Q: The target is the HTH-type transcriptional regulator gltR, from Enterobacterales.

Target sequence: MPAAKRPIFNLELDLLRTFIAVVDGATFAAAAESVCRTQSAVSQQMQRLESLIGKELFVRQGRNKALTDSGTQLLSYARRILRLNDEACLSLVYEEIDGVLKIGSPDDTANTILPDLLARFSGAYPNLIMDIIVKRSPFLMSMLEDNELDLAISTEEHVGYPKIVLRVSLRYGIAGSILPLI

Starting binder: SIPEMSLNQLKNALERRTALWKKLIENGIDSEEVINEYNRLQRLLNWVNFIIDYLKEKYVKERLEKAKEEKDLSGQEIEEKYKEYSKQFDEQIS

This is the structural model for those sequences.
Amino acid sequence: MPAAKRPIFNLELDLLRTFIAVVDGATFAAAAESVCRTQSAVSQQMQRLESLIGKELFVRQGRNKALTDSGTQLLSYARRILRLNDEACLSLVYEEIDGVLKIGSPDDTANTILPDLLARFSGAYPNLIMDIIVKRSPFLMSMLEDNELDLAISTEEHVGYPKIVLRVSLRYGIAGSILPLI
Amino acid sequence: SIPEMSLNQLKNALERRTALWKKLIENGIDSEEVINEYNRLQRLLNWVNFIIDYLKEKYVKERLEKAKEEKDLSGQEIEEKYKEYSKQFDEQIS
Repeated sequence: MPAAKRPIFNLELDLLRTFIAVVDGATFAAAAESVCRTQSAVSQQMQRLESLIGKELFVRQGRNKALTDSGTQLLSYARRILRLNDEACLSLVYEEIDGVLKIGSPDDTANTILPDLLARFSGAYPNLIMDIIVKRSPFLMSMLEDNELDLAISTEEHVGYPKIVLRVSLRYGIAGSILPLI
Repeated sequence: SIPEMSLNQLKNALERRTALWKKLIENGIDSEEVINEYNRLQRLLNWVNFIIDYLKEKYVKERLEKAKEEKDLSGQEIEEKYKEYSKQFDEQIS
């Protein structure tokens, strides 16, 4: 079907999610795993997206693909569109899902990073109760192991660079990750 | 004493755990305890994804603001730096 000059056409959200996965991943194989599809299906979705827009979104650069200017522009819009879609779904479909999310934090993190995060999150999930527990890290680790917390977030010093440490309860274990602070 | 994993590995572990509990429910193992754990894991995954997006946005915005203060940037240069800083963040959490 030739691309007509139309005022508006639909960009399918699944195509946008796959597009972001390809951009965020190092390879089409990594993107395919992230969206639970085959590598050939991901490649077909990207060709379909380029055909729909009428512009190339990727250009070959060595062994990998890089974004064109059009691809970079689409990425900005795709992130915004998907963020609104996810916010709407969580707000409208799950707004009556009650429950408690138990979040632990040491005092320094609770006074720096946590307030902004909580304000944004409570705006998106007005009916979810966030139970905030401010304790020192050893106590928080004990609470995670005892399933008394769902997650803990802290700021820790690593080799002169502060890092955000996120720990989550998997019911019979804890998984953790270190994140850049900013 | 918890083994450190990347943020993407943590996210994947949560997704796999959530999928296992969902499969229990799909196969008729759907006691209140099972359903409650599935819902808890979904809330936790949503929170983790929200934290990732927040940190990425803050990381990129801060670096872009500093770059703009150091010199005037064209619109194209701004987009190139946005892509660069986004990639830096993604690599740090991969």

A: All structures and binding effects here are computed predictions, and none has been tested by experiment.

Q: The first trial is N46I, in the binder's second helix. What happens?

A: Asn46 only grazes the target's Leu90 and Tyr125. The swap is predicted to improve binding and becomes part of the incumbent, the best design so far. Ile46 rests against both residues and the target's Phe121, probably because a branched hydrocarbon suits this hydrophobic patch better than a polar amide.

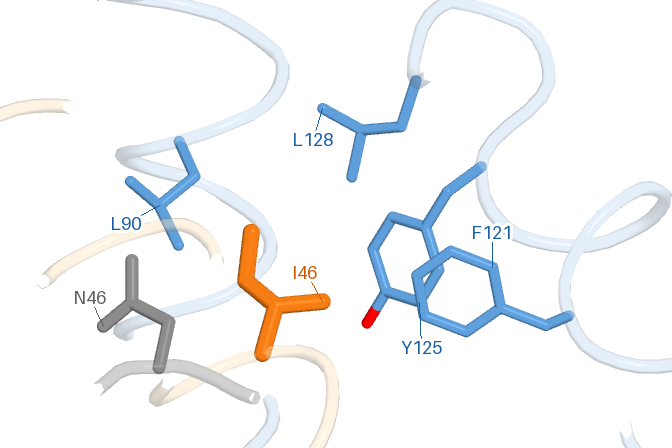
N46I beside Leu90, Phe121, Tyr125 and Leu128, with the old side chain gray, the new one orange and target residues blue. The close-ups each come from a single predicted structure, whose polar contacts are dashed; the discussion ignores those that don't recur across predictions.

Q: What about L10Y, in the first helix?

A: Leu10 lies against the target's Val168 and Ala175. Predicted affinity is lower than the incumbent's, so leucine stays. Tyr10 keeps those partners and adds the target's Gly176 and Ser177, but its ring may be too bulky to sit comfortably here.

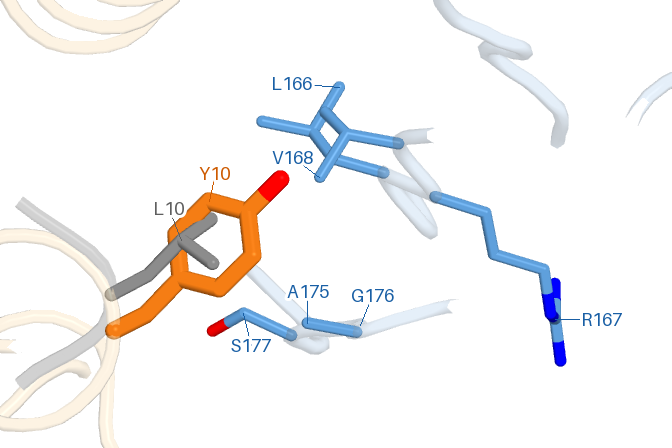
L10Y near the target's Val168, Ala175, Gly176 and Ser177.

Q: How does S6D fare?

A: Ser6, in the binder's opening loop, brushes the target's Ser177. Predicted affinity is about the same, and the incumbent stands. Asp6 finds no lasting partner, which suggests the added charge has little to act on.

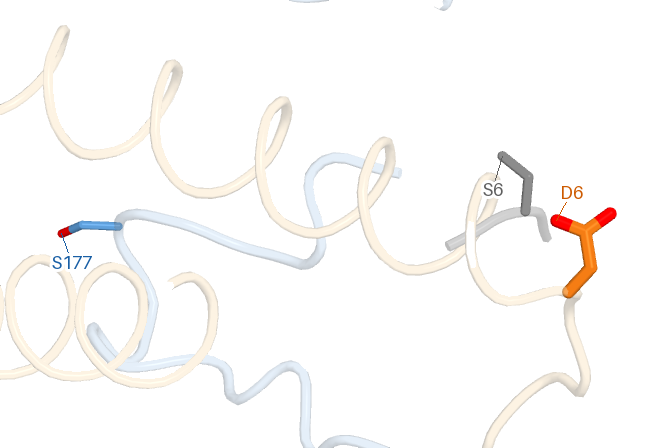
S6D beside the target's Ser177.

Q: And E62I, in the second helix?

A: Glu62 makes marginal contact with the target's Ile182. The swap is expected to leave affinity essentially unchanged and is not kept. Ile62 settles against Ile182, and the binder's Tyr59 meets the target's Pro180, but these contacts seem to add little.

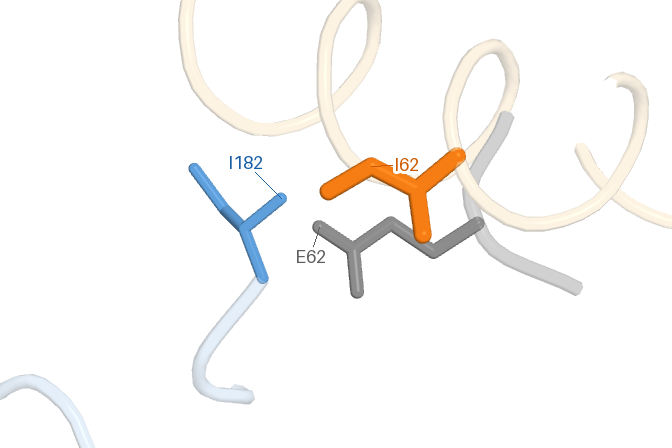
E62I beside the target's Ile182.

Q: What does I51M do?

A: Ile51, in the second helix, touches the target's Leu117 and Leu166. Predicted affinity is far higher with methionine, which joins Ile46 in the incumbent. Met51 keeps Leu166 and trades Leu117 for the target's Leu179, while some contacts elsewhere disappear. The contacts alone don't explain so large a gain; perhaps a flexible, unbranched chain fits this hydrophobic space more easily.

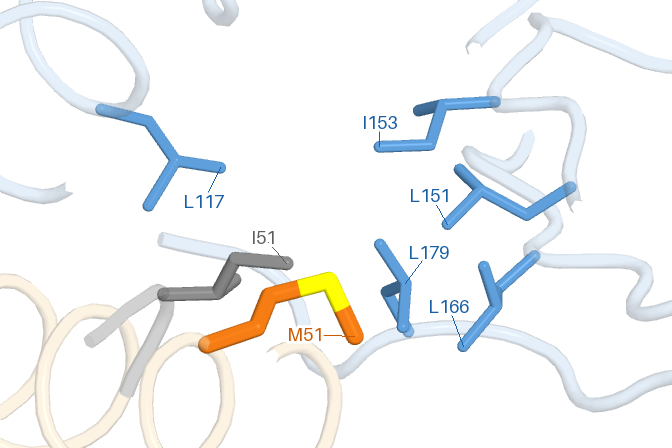
I51M among the target's Leu117, Leu151, Ile153, Leu166 and Leu179.

Q: How does L14Y compare with that incumbent?

A: Leu14, in the first helix, scarcely reaches the target's Leu170. The variant is less likely to bind, by the model, and is dropped. Tyr14 does lean on Leu170, and the binder's Ile2 gains partners, so the contacts offer no clear reason for the loss.

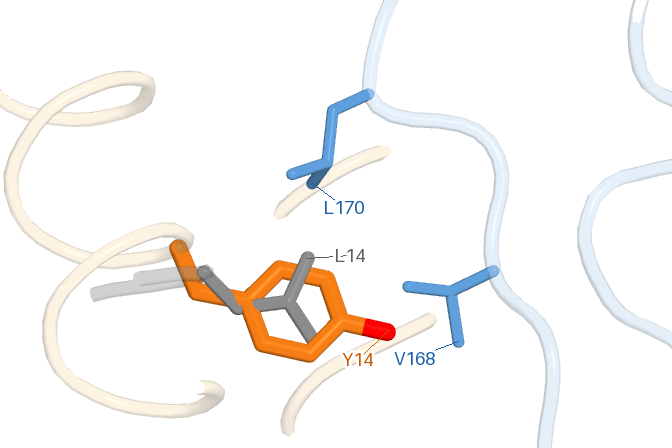
L14Y near the target's Val168 and Leu170, with the old binder overlaid on the new pose.

Q: What comes of W47I?

A: Trp47 extends from the second helix to the target's Leu101, Ile103, Leu117, Leu118, Phe121 and Leu151. Replacing it is predicted to impair binding, so tryptophan remains. Ile47 retains only Leu101, Phe121 and Leu151, and the binder's Leu44 loses Leu151. The smaller side chain probably leaves a broad hydrophobic pocket partly empty.

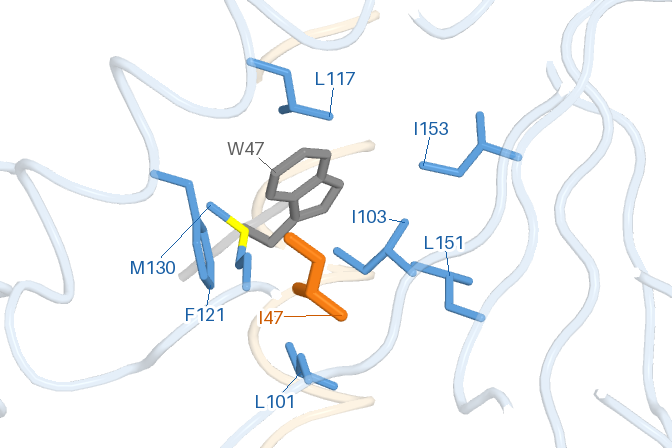
W47I among the target's Leu101, Ile103, Leu117, Phe121 and Leu151.

Q: And M51W?

A: Met51 sits against the target's Leu166 and Leu179. This swap is expected to reduce affinity, and the incumbent keeps methionine. On the target, Trp51 reaches Ile113, Leu114, Leu117, Ile153 and Leu179 but gives up Leu166. Since both isoleucine and tryptophan trail methionine, an adaptable shape may matter more here than a wide reach.

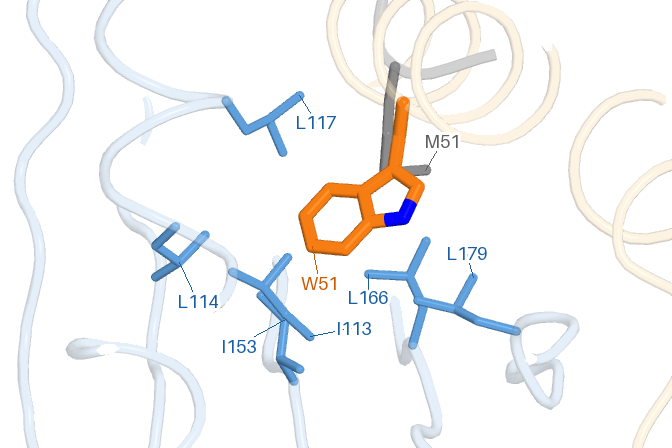
M51W among the target's Ile113, Leu114, Leu117, Ile153, Leu166 and Leu179.

Q: What about R63M, farther along that helix?

A: Arg63 skims the target's Leu181 and Ile182. Predicted binding hardly moves, so the swap is set aside. Met63 holds no steady contact with the target, suggesting a peripheral position.

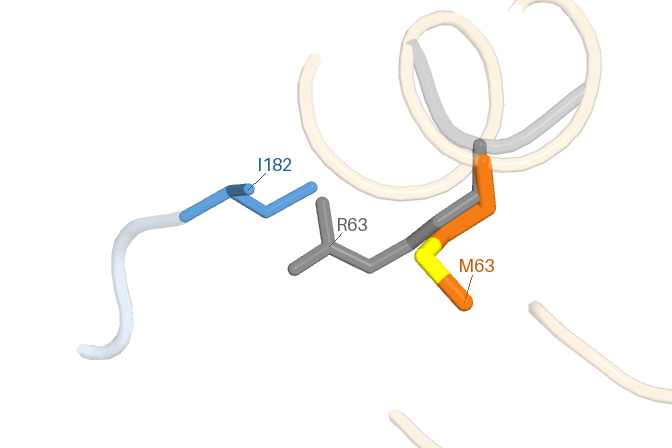
R63M near the target's Ile182, with the old binder overlaid on the new pose.

Q: How does S1E turn out?

A: Ser1, at the binder's N-terminus, has a backbone hydrogen bond with the target's Arg167. Expected affinity stays level, and serine is retained. Glu1 has no persistent partner, so that bond appears dispensable, perhaps because the chain end is mobile.

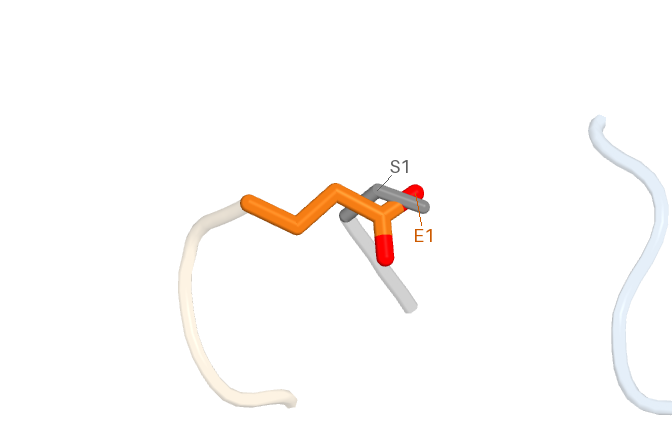
S1E with the old binder overlaid on the new pose and no target residue near enough to draw.

Q: What happens with L10A?

A: In the incumbent, Leu10 contacts the target's Leu166, Val168, Ala175, Gly176 and Ser177. Alanine is expected to enhance affinity and is carried forward with Ile46 and Met51. Ala10 touches only Leu166, but the pose shifts: the binder's Ile2 now meets the target's Leu144 and Arg167, with a backbone hydrogen bond to the latter. Given that tyrosine fares worse than leucine, a small side chain may let the binder settle more favorably.

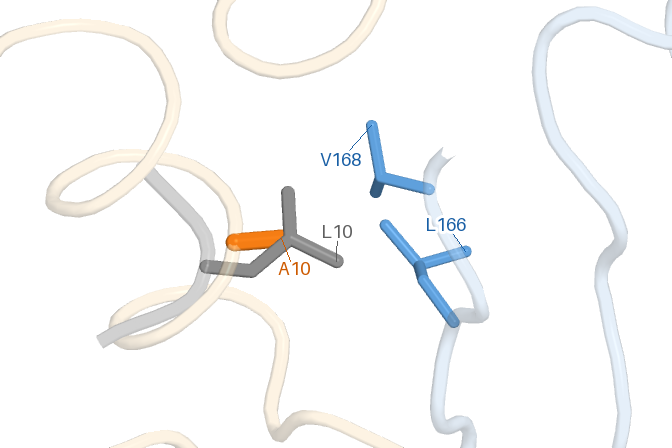
L10A near the target's Leu166 and Val168, with the old binder overlaid on the new pose.

Q: And R17I, also in the first helix?

A: Arg17 lies along the target's Leu170 and hydrogen bonds to the backbone of Leu170, Arg171 and Gly173. The variant is about as likely to bind, by the model, so arginine stays. Ile17 contacts the target's Leu170 and Tyr172, while the binder's Trp21 changes partners. New nonpolar contacts may offset the lost hydrogen bonds.

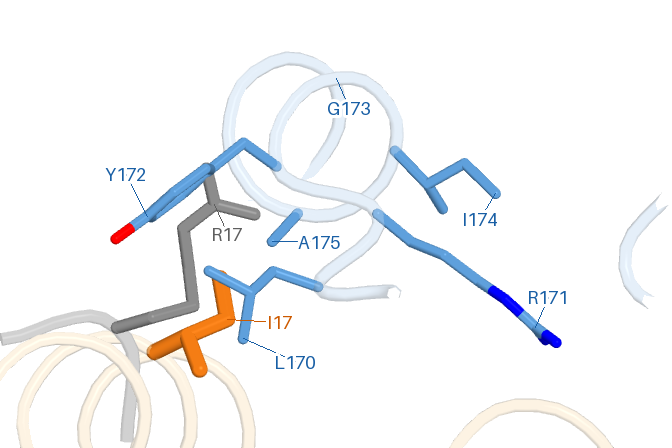
R17I beside the target's Leu170, Arg171, Tyr172 and Gly173.

Q: What does F50W do?

A: Phe50, in the second helix, rests on the target's Leu117, Arg120, Phe121 and Tyr125. Predicted affinity is similar, leaving the incumbent in place. Trp50 exchanges Leu117 for the target's Ala124 and keeps the rest, so either aromatic side chain seems to cover this surface adequately.

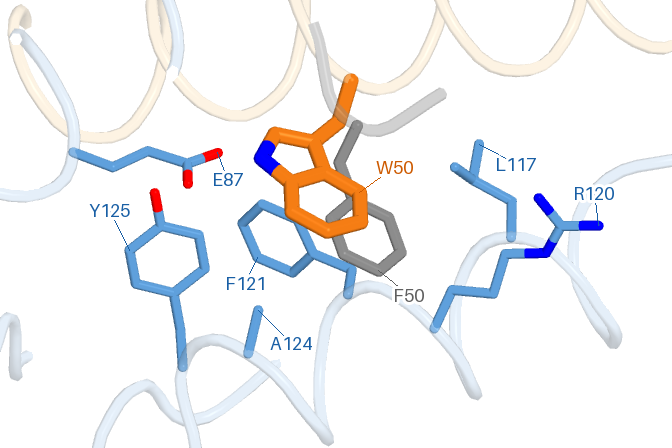
F50W against the target's Leu117, Arg120, Phe121, Ala124 and Tyr125.

Q: How about S1Y?

A: In the current pose, Ser1 just brushes the target's Glu145. No real change in affinity is predicted, and the swap is not adopted. Tyr1 merely grazes the target's Met141. As with glutamate, the terminal side chain appears to matter little.

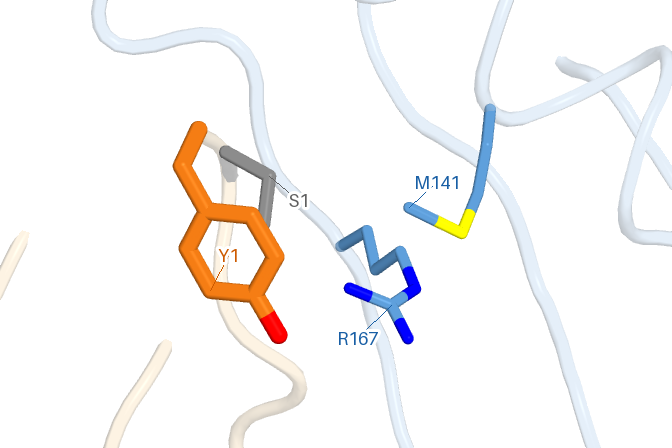
S1Y near the target's Met141 and Arg167, with the old binder overlaid on the new pose.

Q: What follows from R43P, in the second helix?

A: Arg43 hydrogen bonds to the backbone of the target's Asp98 and touches its Gly99, Leu101 and Leu128. Modelled binding is much the same, so the incumbent holds. Pro43 keeps only the two leucines. Proline usually strains a helix, and the contacts don't show why it is tolerated here.

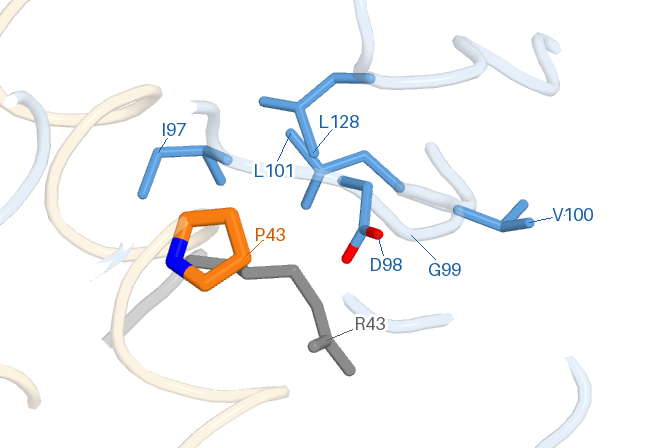
R43P near the target's Asp98, Gly99, Leu101 and Leu128.

Q: And A13M?

A: Ala13, in the first helix, has only a glancing contact with the target's Leu170. The swap is predicted to be roughly neutral and is left out. Met13 reaches the target's Val168 and Leu170, but the binder's Leu14 loses both, and Ala10 loses the target's Leu166. Methionine seems to gain at its neighbors' expense.

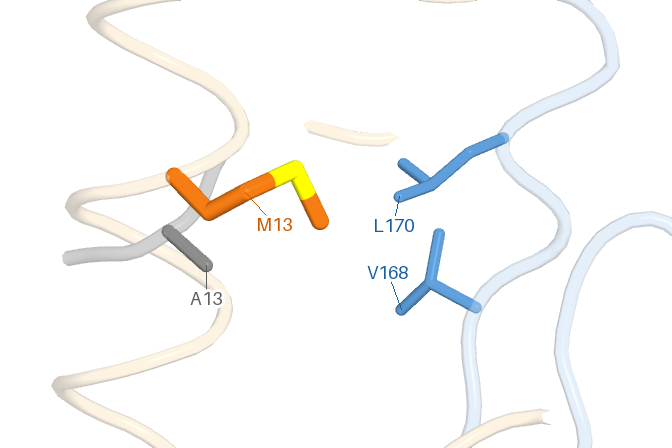
A13M beside the target's Val168 and Leu170.

Q: Which design ranks highest overall?

A: The one carrying N46I, I51M and L10A. Its predicted affinity is far higher than the starting binder's, and its interface is modelled with confidence.

Final binder: SIPEMSLNQAKNALERRTALWKKLIENGIDSEEVINEYNRLQRLLIWVNFMIDYLKEKYVKERLEKAKEEKDLSGQEIEEKYKEYSKQFDEQIS

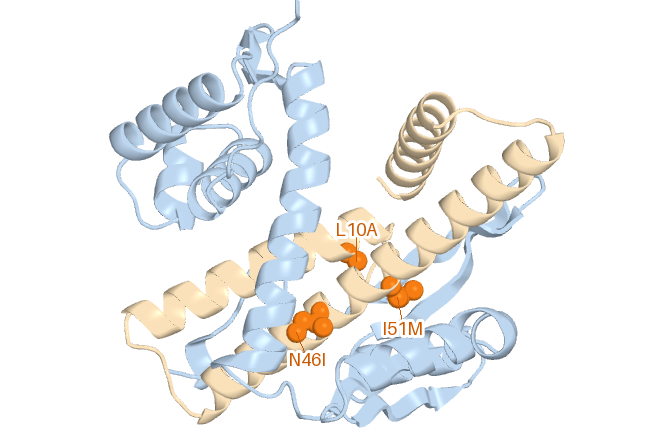
The whole final complex, with the target pale blue, the binder pale orange and side chains that differ from the start as orange spheres.

Q: What does this target want from a binder?

A: The predictions favor a hydrophobic face on the binder's second helix. That means isoleucine at 46 against the target's Leu90, Phe121 and Tyr125, a large tryptophan at 47 in the pocket around its Leu101 and Leu117, and flexible methionine at 51 beside its Ile153 and Leu166. Phenylalanine and tryptophan serve about equally at 50.

Polar contacts border that face in the model, though no trial tests them. The binder's Arg40, Asp53 and Glu57 form salt bridges with the target's Asp150, Arg83 and Arg120, respectively, and the binder's Tyr54 hydrogen bonds to the target's Asp116.

On the first helix, the predictions favor a small residue at 10 and leucine at 14, with the preceding loop making backbone hydrogen bonds to the target's Leu166 and Arg167. They disfavor tyrosine at 10 or 14, tryptophan at 51, and isoleucine at 47 or 51. The swaps tried at 1, 6, 13, 17, 43, 62 and 63 make little difference. Overall, a side chain's fit appears to count for more than how many target residues it touches.